# Tracing a minibinder's interface with a reductase-activating protein

The starting design was a 67-residue minibinder modelled against the anaerobic ribonucleoside-triphosphate reductase-activating protein from Cyanobacteriota.

Target sequence: MTKEYLLNLASWLPRSCANGPGTRMVLWVQGCPFRCSGCQNPDFLEFRMNQVVSVDFVWQVFQQLPDLAGISFSGGEPFAQAVALAELASLVQSAGKTVVCWTGYRLEQLHSGQVKGGDRLLQHVDLLIDGLFQQQQSSDDVLRGSRNQQLHFLSGRIIQADLKDIPRQEWIVNDTLLTYTGFPIQG

Starting design: MLRVKFVESKGEQGIGKLEGSREKKEELVKELADFLEENEKSDDIEKVMEKAAEIFNKHKKDLKKIN

Predicted starting complex, target first:
């Protein structure tokens, strides 16, 4: 029986070292229920169809990159697509790789069942960065955009020591694009 | 392919993508890299990021942002 889980992506990178420990694939989902001031990606906020792909497709691309330490979820709001992302995260963890996720929700809200599929996605997240971005509390702390956000090491597969030497910004030029990511300068 | 990494910044996690000639893209990244390397030991990261934003905005006018 073929199950098809779909993701609606705003953007993605096959490899990044500025969005979690090691080299990771990164997905930015389209759509966010929050409207944080100073949002880095305001074009990702609207709930609209963008790049719709299957979880299986993303999983196949991930498998072609065996050097990756794992996958990172951001966007919009990953927990707005929690059911599909839980399926992908489960596959990634089953391959011995790790899952990092940024969310505007607080961990308590995700445990309470307020978000469809939230408990399932949480079961497959190794490092969660929770809380709304607050521009007035802008921060240079590792993997946090603002001081109110917290790091939760949920599985023990990622620990504090793994976060040493993660660059804050990554800028990549090829013949097609200049890509900038991590916690980059906003113009 | 050119890849440059920086250990300093403030702001929200995210991504941006710009199209344009390879020469213009490399000019932006080189000037930004030179500036940030010269200022990597600054105690005033907010001021450094403000100046870096000026460099970014100057070059961005010759490039096209995409999603």

Two binder strands paired with the target's C-terminal strands, the first along target R168 to V173 and the second along target L178 to G182. The loop between them reached across to target Q40, W102 and S138, while two binder helices covered target W171, L178, Y180 and I185.

The structures and outcomes here all come from modelling, and none was measured in a lab. Each variant was built on the best design so far, the incumbent, and replaced it only if it fared better.

## The first strand and the adjoining loop

The first variant, K5R/E12S, was predicted to impair binding severely. Binder K5 had rested against target C17 and P167, and binder E12 against target C39, Q40 and F133. The variant could not be placed reliably, leaving no new contacts to show which mutation was responsible.

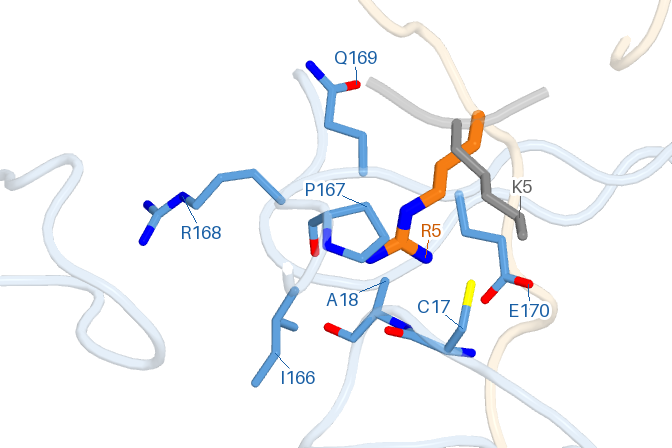
K5R overlaid on the earlier pose near target C17 and P167, with the old side chain gray, the new one orange and target residues blue. Each close-up shows one of several predicted models, with close polar atoms joined by dashes; the text goes by what most predictions agree on, which may be fewer bonds.

With R3W/N67D, computed binding fell steeply. Binder R3 had lain against target I172 and formed a salt bridge with target E170, which neutral tryptophan cannot do. Binder N67 had only grazed the target. The lost charge pair is a plausible cause, though no dependable pose emerged.

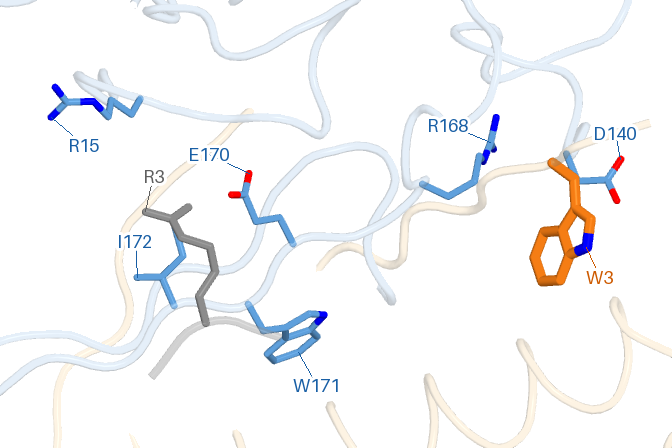
R3W overlaid on the earlier pose, beside target E170 and I172.

K5W/K10Y also sent computed binding far down and left the binder's position uncertain. Two flexible lysines, one by target C17 and P167 and the other by target S138, became bulky aromatics. Either ring may have been hard to accommodate.

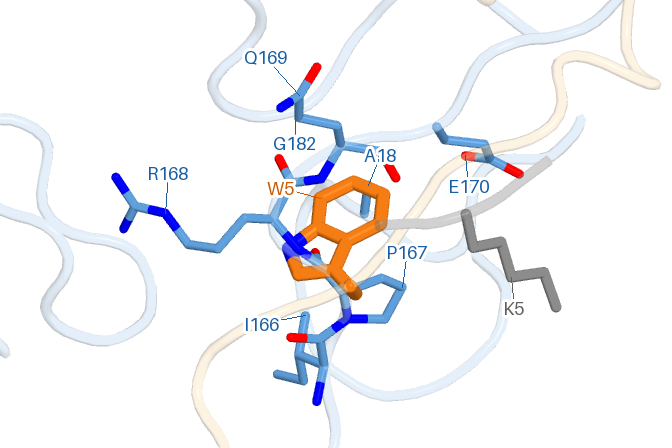
K5W overlaid on the earlier pose, near target A18, P167 and R168.

M1E/E12S was predicted to improve binding greatly and became the incumbent. Binder E1 touched target I172, as methionine had. Binder S12 kept glutamate's contact with target F133 and its hydrogen bond to the target Q40 backbone, then added bonds to target G38 and, through its own backbone, Q40. Elsewhere, binder Q13 gained a hydrogen bond to target W28, and binder L28 reached target W171.

A short hydroxyl side chain may suit this stretch of target backbone, although the two mutations share the credit. Because E12S was tolerated here, K5R became the likelier problem in the first variant.

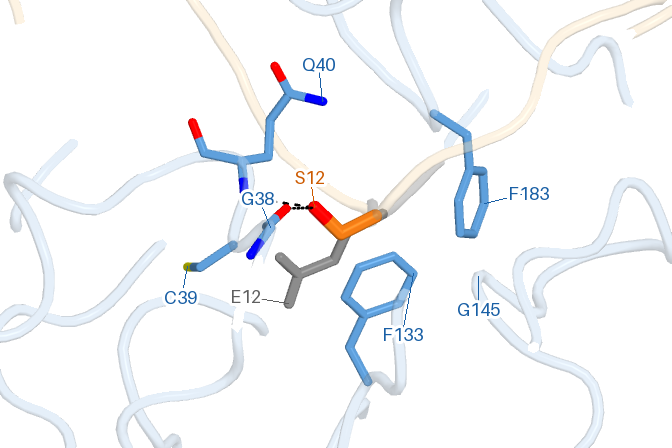
E12S beside target G38, C39, Q40 and F133.

## The loop's approach to the second strand

Computed binding dropped sharply with E1P/G14W, and no reliable pose was found. Proline replaced the binder's terminal residue beside target I172. Binder G14 had hydrogen-bonded through its backbone to target T181 and G182, a close approach that probably left little room for tryptophan.

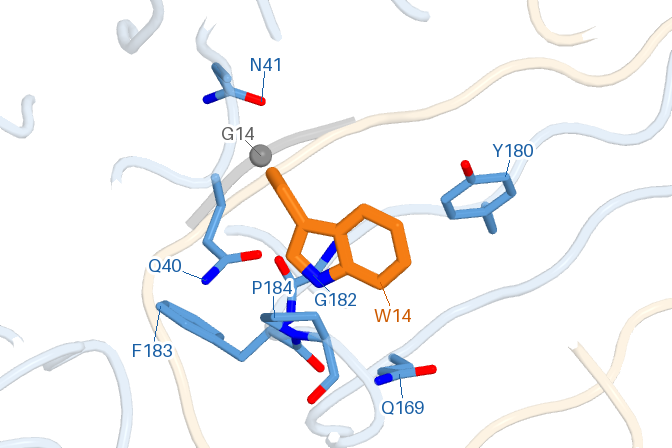
G14W among target Q40, N41, G182 and F183.

Q13R/K25Q was predicted to impair binding heavily. Binder Q13 had sat against target W102 and F183, hydrogen-bonding to target N19, W28 and S74. Arginine is longer and lacks glutamine's acceptor oxygen. Binder K25 had bonded to the backbone of target N174, D175 and T176, which shorter, uncharged glutamine might struggle to match. With the pose uncertain, either could have been responsible.

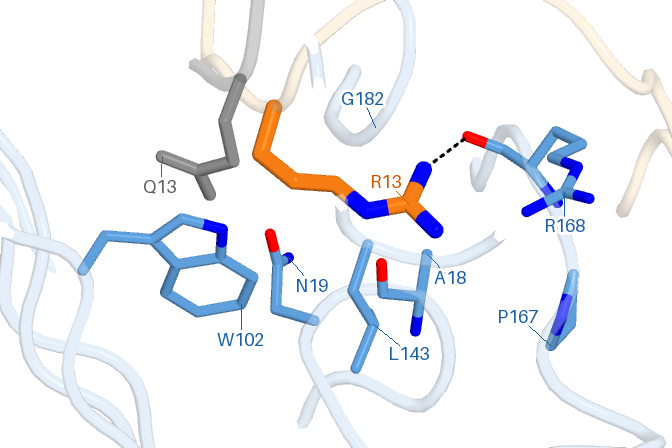
Q13R near target N19, W102 and R168.

For S9Q/Q13W, computed binding again went far down, without a trustworthy pose. Binder S9 had hydrogen-bonded to target R168 and the target F183 backbone. Glutamine may have overshot those partners, while tryptophan at binder position 13 was unlikely to reproduce the original amide's bonds.

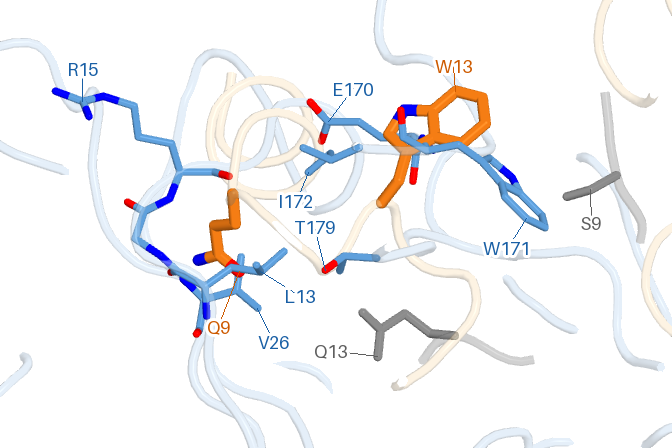
Q13W and S9Q overlaid on the earlier pose, with target L13, R15, E170 and W171.

## The first helix and neighboring strands

E19I/K25S lowered computed binding substantially. Binder I19 made firmer contact with target L177 than glutamate had, and binder G20 gained a backbone bond to target T176. But binder S25, though still touching target V173 and L178, lost all of lysine's hydrogen bonds to the target's N174 to T176 turn. Lysine's reach and charge probably suited those backbone oxygens. Binder S12 and Q13 also lost hydrogen bonds.

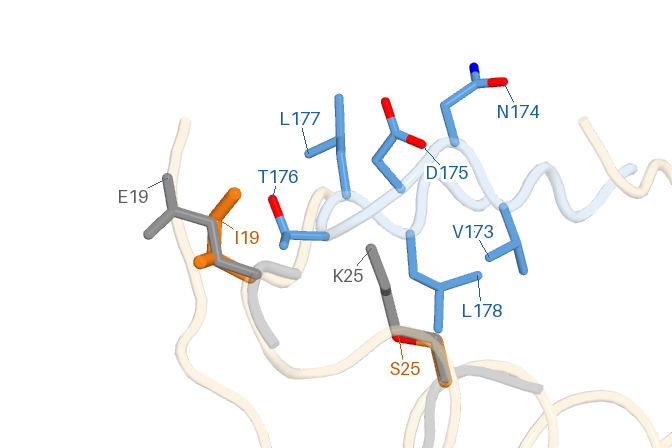
K25S and E19I along target V173 to L178.

A large drop in computed binding followed L2F/L32M. Binder F2 kept the backbone pairing with target V173 and added side-chain contact there. Binder M32 still met target W171 but lost leucine's contact with target I185, and binder V29 and F56 each shed a contact. The branched leucine may have fitted this nonpolar patch better.

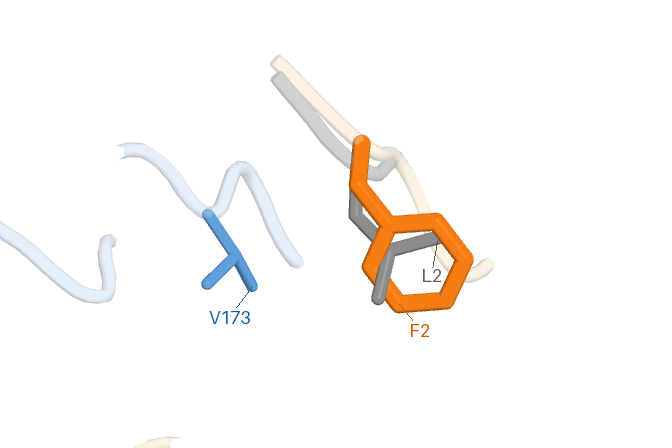
L2F beside target V173.

L2T/L36A was predicted to impair binding considerably. Binder T2 preserved the pairing with target V173, while binder A36 gave up leucine's glancing contact with target Q169 and I185. Binder S12 also lost its backbone bond to target Q40. These small shifts do not readily explain so large a decline.

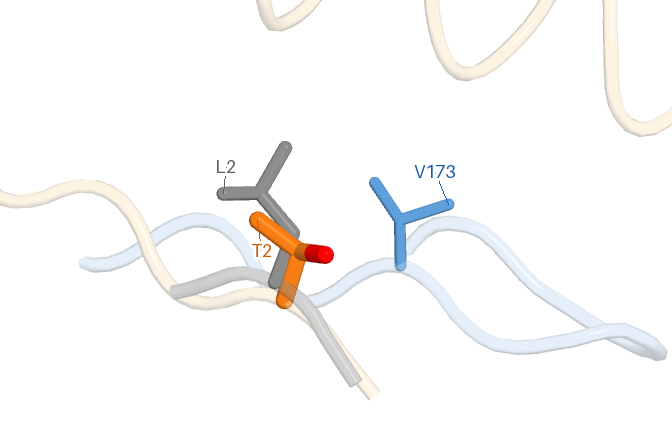
L2T beside target V173.

## The second strand and its surroundings

With Q13R/K17R, computed binding plunged and the binder could not be positioned with confidence. Arginine again displaced the glutamine that bonded to target N19, W28 and S74. The other mutation kept a positive charge where binder K17 had hydrogen-bonded to target S11 and the target W12 backbone.

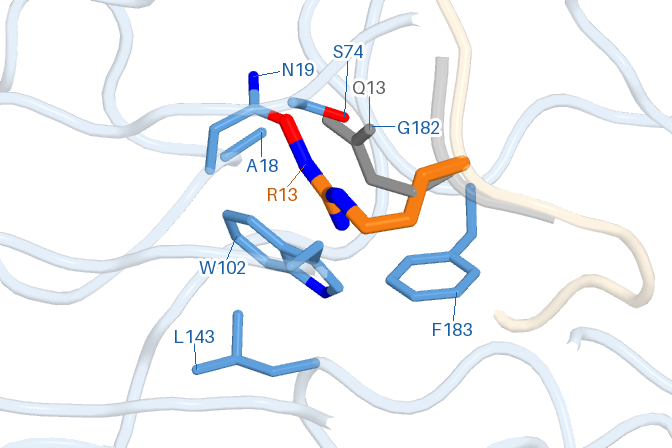
Q13R among target N19, S74, W102 and F183.

K17R/L36F raised computed binding and took over as the incumbent. Binder R17 retained lysine's bonds to target S11 and W12 and its contact with target T179. Binder F36 settled against target I185, which leucine had only brushed. Fuller nonpolar contact is a reasonable explanation, though neither mutation was tried alone. The tolerance of K17R also pointed to Q13R as the trouble in the preceding variant.

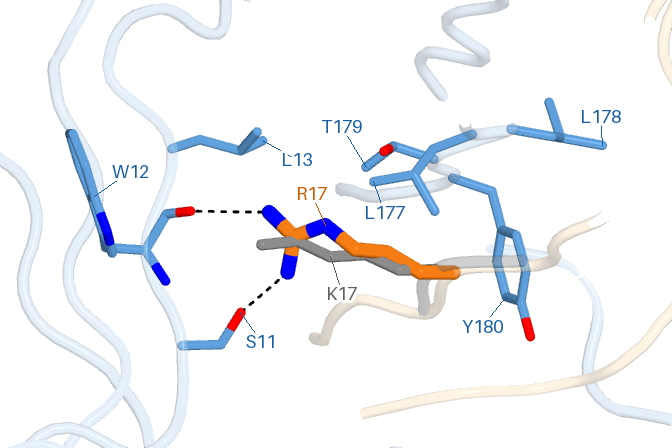
K17R beside target S11, W12 and T179.

## The loop and the second helix

G11A/K60R was predicted to impair binding markedly, leaving no credible pose. Binder G11 had hydrogen-bonded through its backbone to target S138, whereas binder K60 had merely skimmed target G187. Glycine permits backbone angles that alanine disfavors, so even a methyl group might have disturbed the loop.

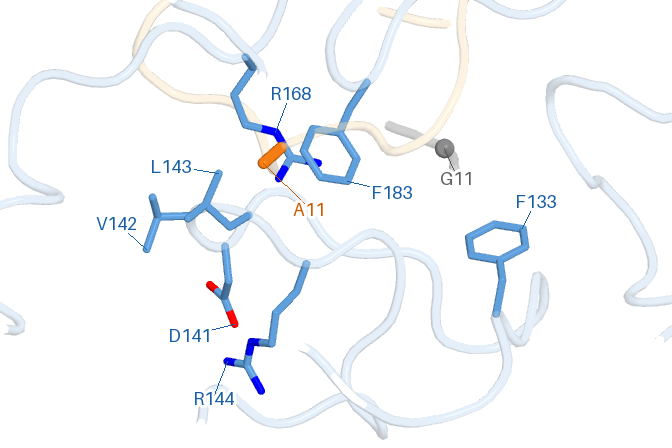
G11A overlaid on the earlier pose, near target F133, L143 and R168.

Computed binding went down a long way with K10H/A52I. Binder H10 touched target D140 in place of S138. Binder I52 lost alanine's contact with target I185, as did binder L32 and F36. The larger, branched side chain may have crowded the helices and disrupted their shared hold on that residue.

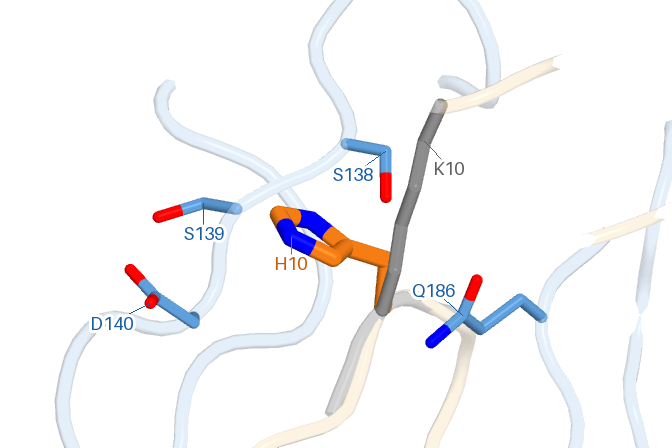
K10H near target S138, S139 and D140.

S12L/G16N was predicted to impair binding drastically, and the binder adopted a different pose. Binder L12 lay against target V52, without serine's bonds to target G38 and Q40. Binder N16 made no lasting target contact, whereas glycine had paired with the target Y180 backbone. Losing the hydroxyl or crowding the strand could each have prompted the move.

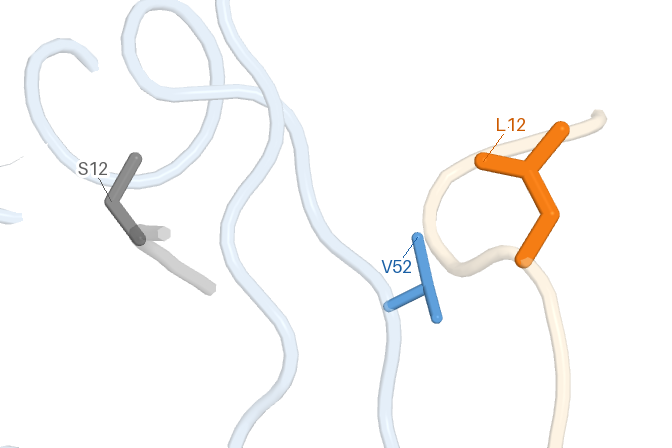
S12L beside target V52, with the earlier binder overlaid on the new pose.

## What this target wants from a binder

The best design overall carried M1E/E12S/K17R/L36F. Its computed binding was far above that of the start, and its interface was modelled with confidence.

Final design: ELRVKFVESKGSQGIGRLEGSREKKEELVKELADFFEENEKSDDIEKVMEKAAEIFNKHKKDLKKIN

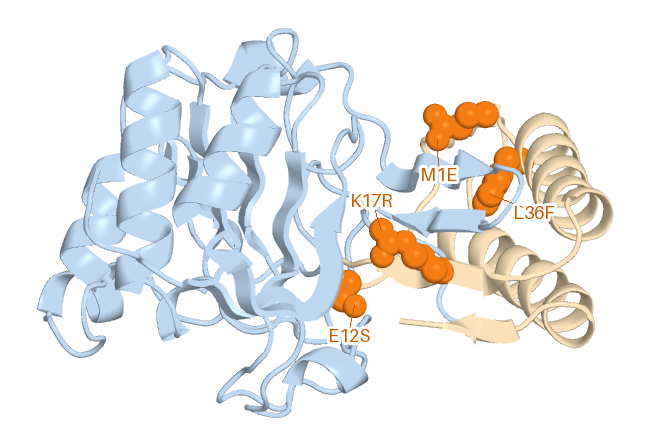
The final complex, with the target pale blue, the binder pale orange and side chains that differ from the start as orange spheres.

Since mutations came in pairs, individual preferences remain inferences. The predictions favor retaining backbone pairing through binder positions 2, 4, 6, 14, 16 and 18, with R3 opposite target E170 and lysine at binder position 5. In the binder's loop, they favor small polar residues at 9 and 12, glutamine at 13 and glycine at 11 and 14, followed by glycine at 16 in the strand. Binder I15, never varied, supplied broad nonpolar contact with target L13, W28 and F44.

Long, positive side chains appear to suit binder positions 17 and 25, with arginine at 17 reaching target S11 and W12 and lysine at 25 reaching the N174 to T176 turn. Target W171 and I185 call for nonpolar cover, provided by binder L28, L32, F36 and F56 alongside a small A52. The predictions argue against enlarging the glycines or A52, putting bulky residues in the loop, or removing side chains that hydrogen-bond to the target's backbone without replacing those bonds.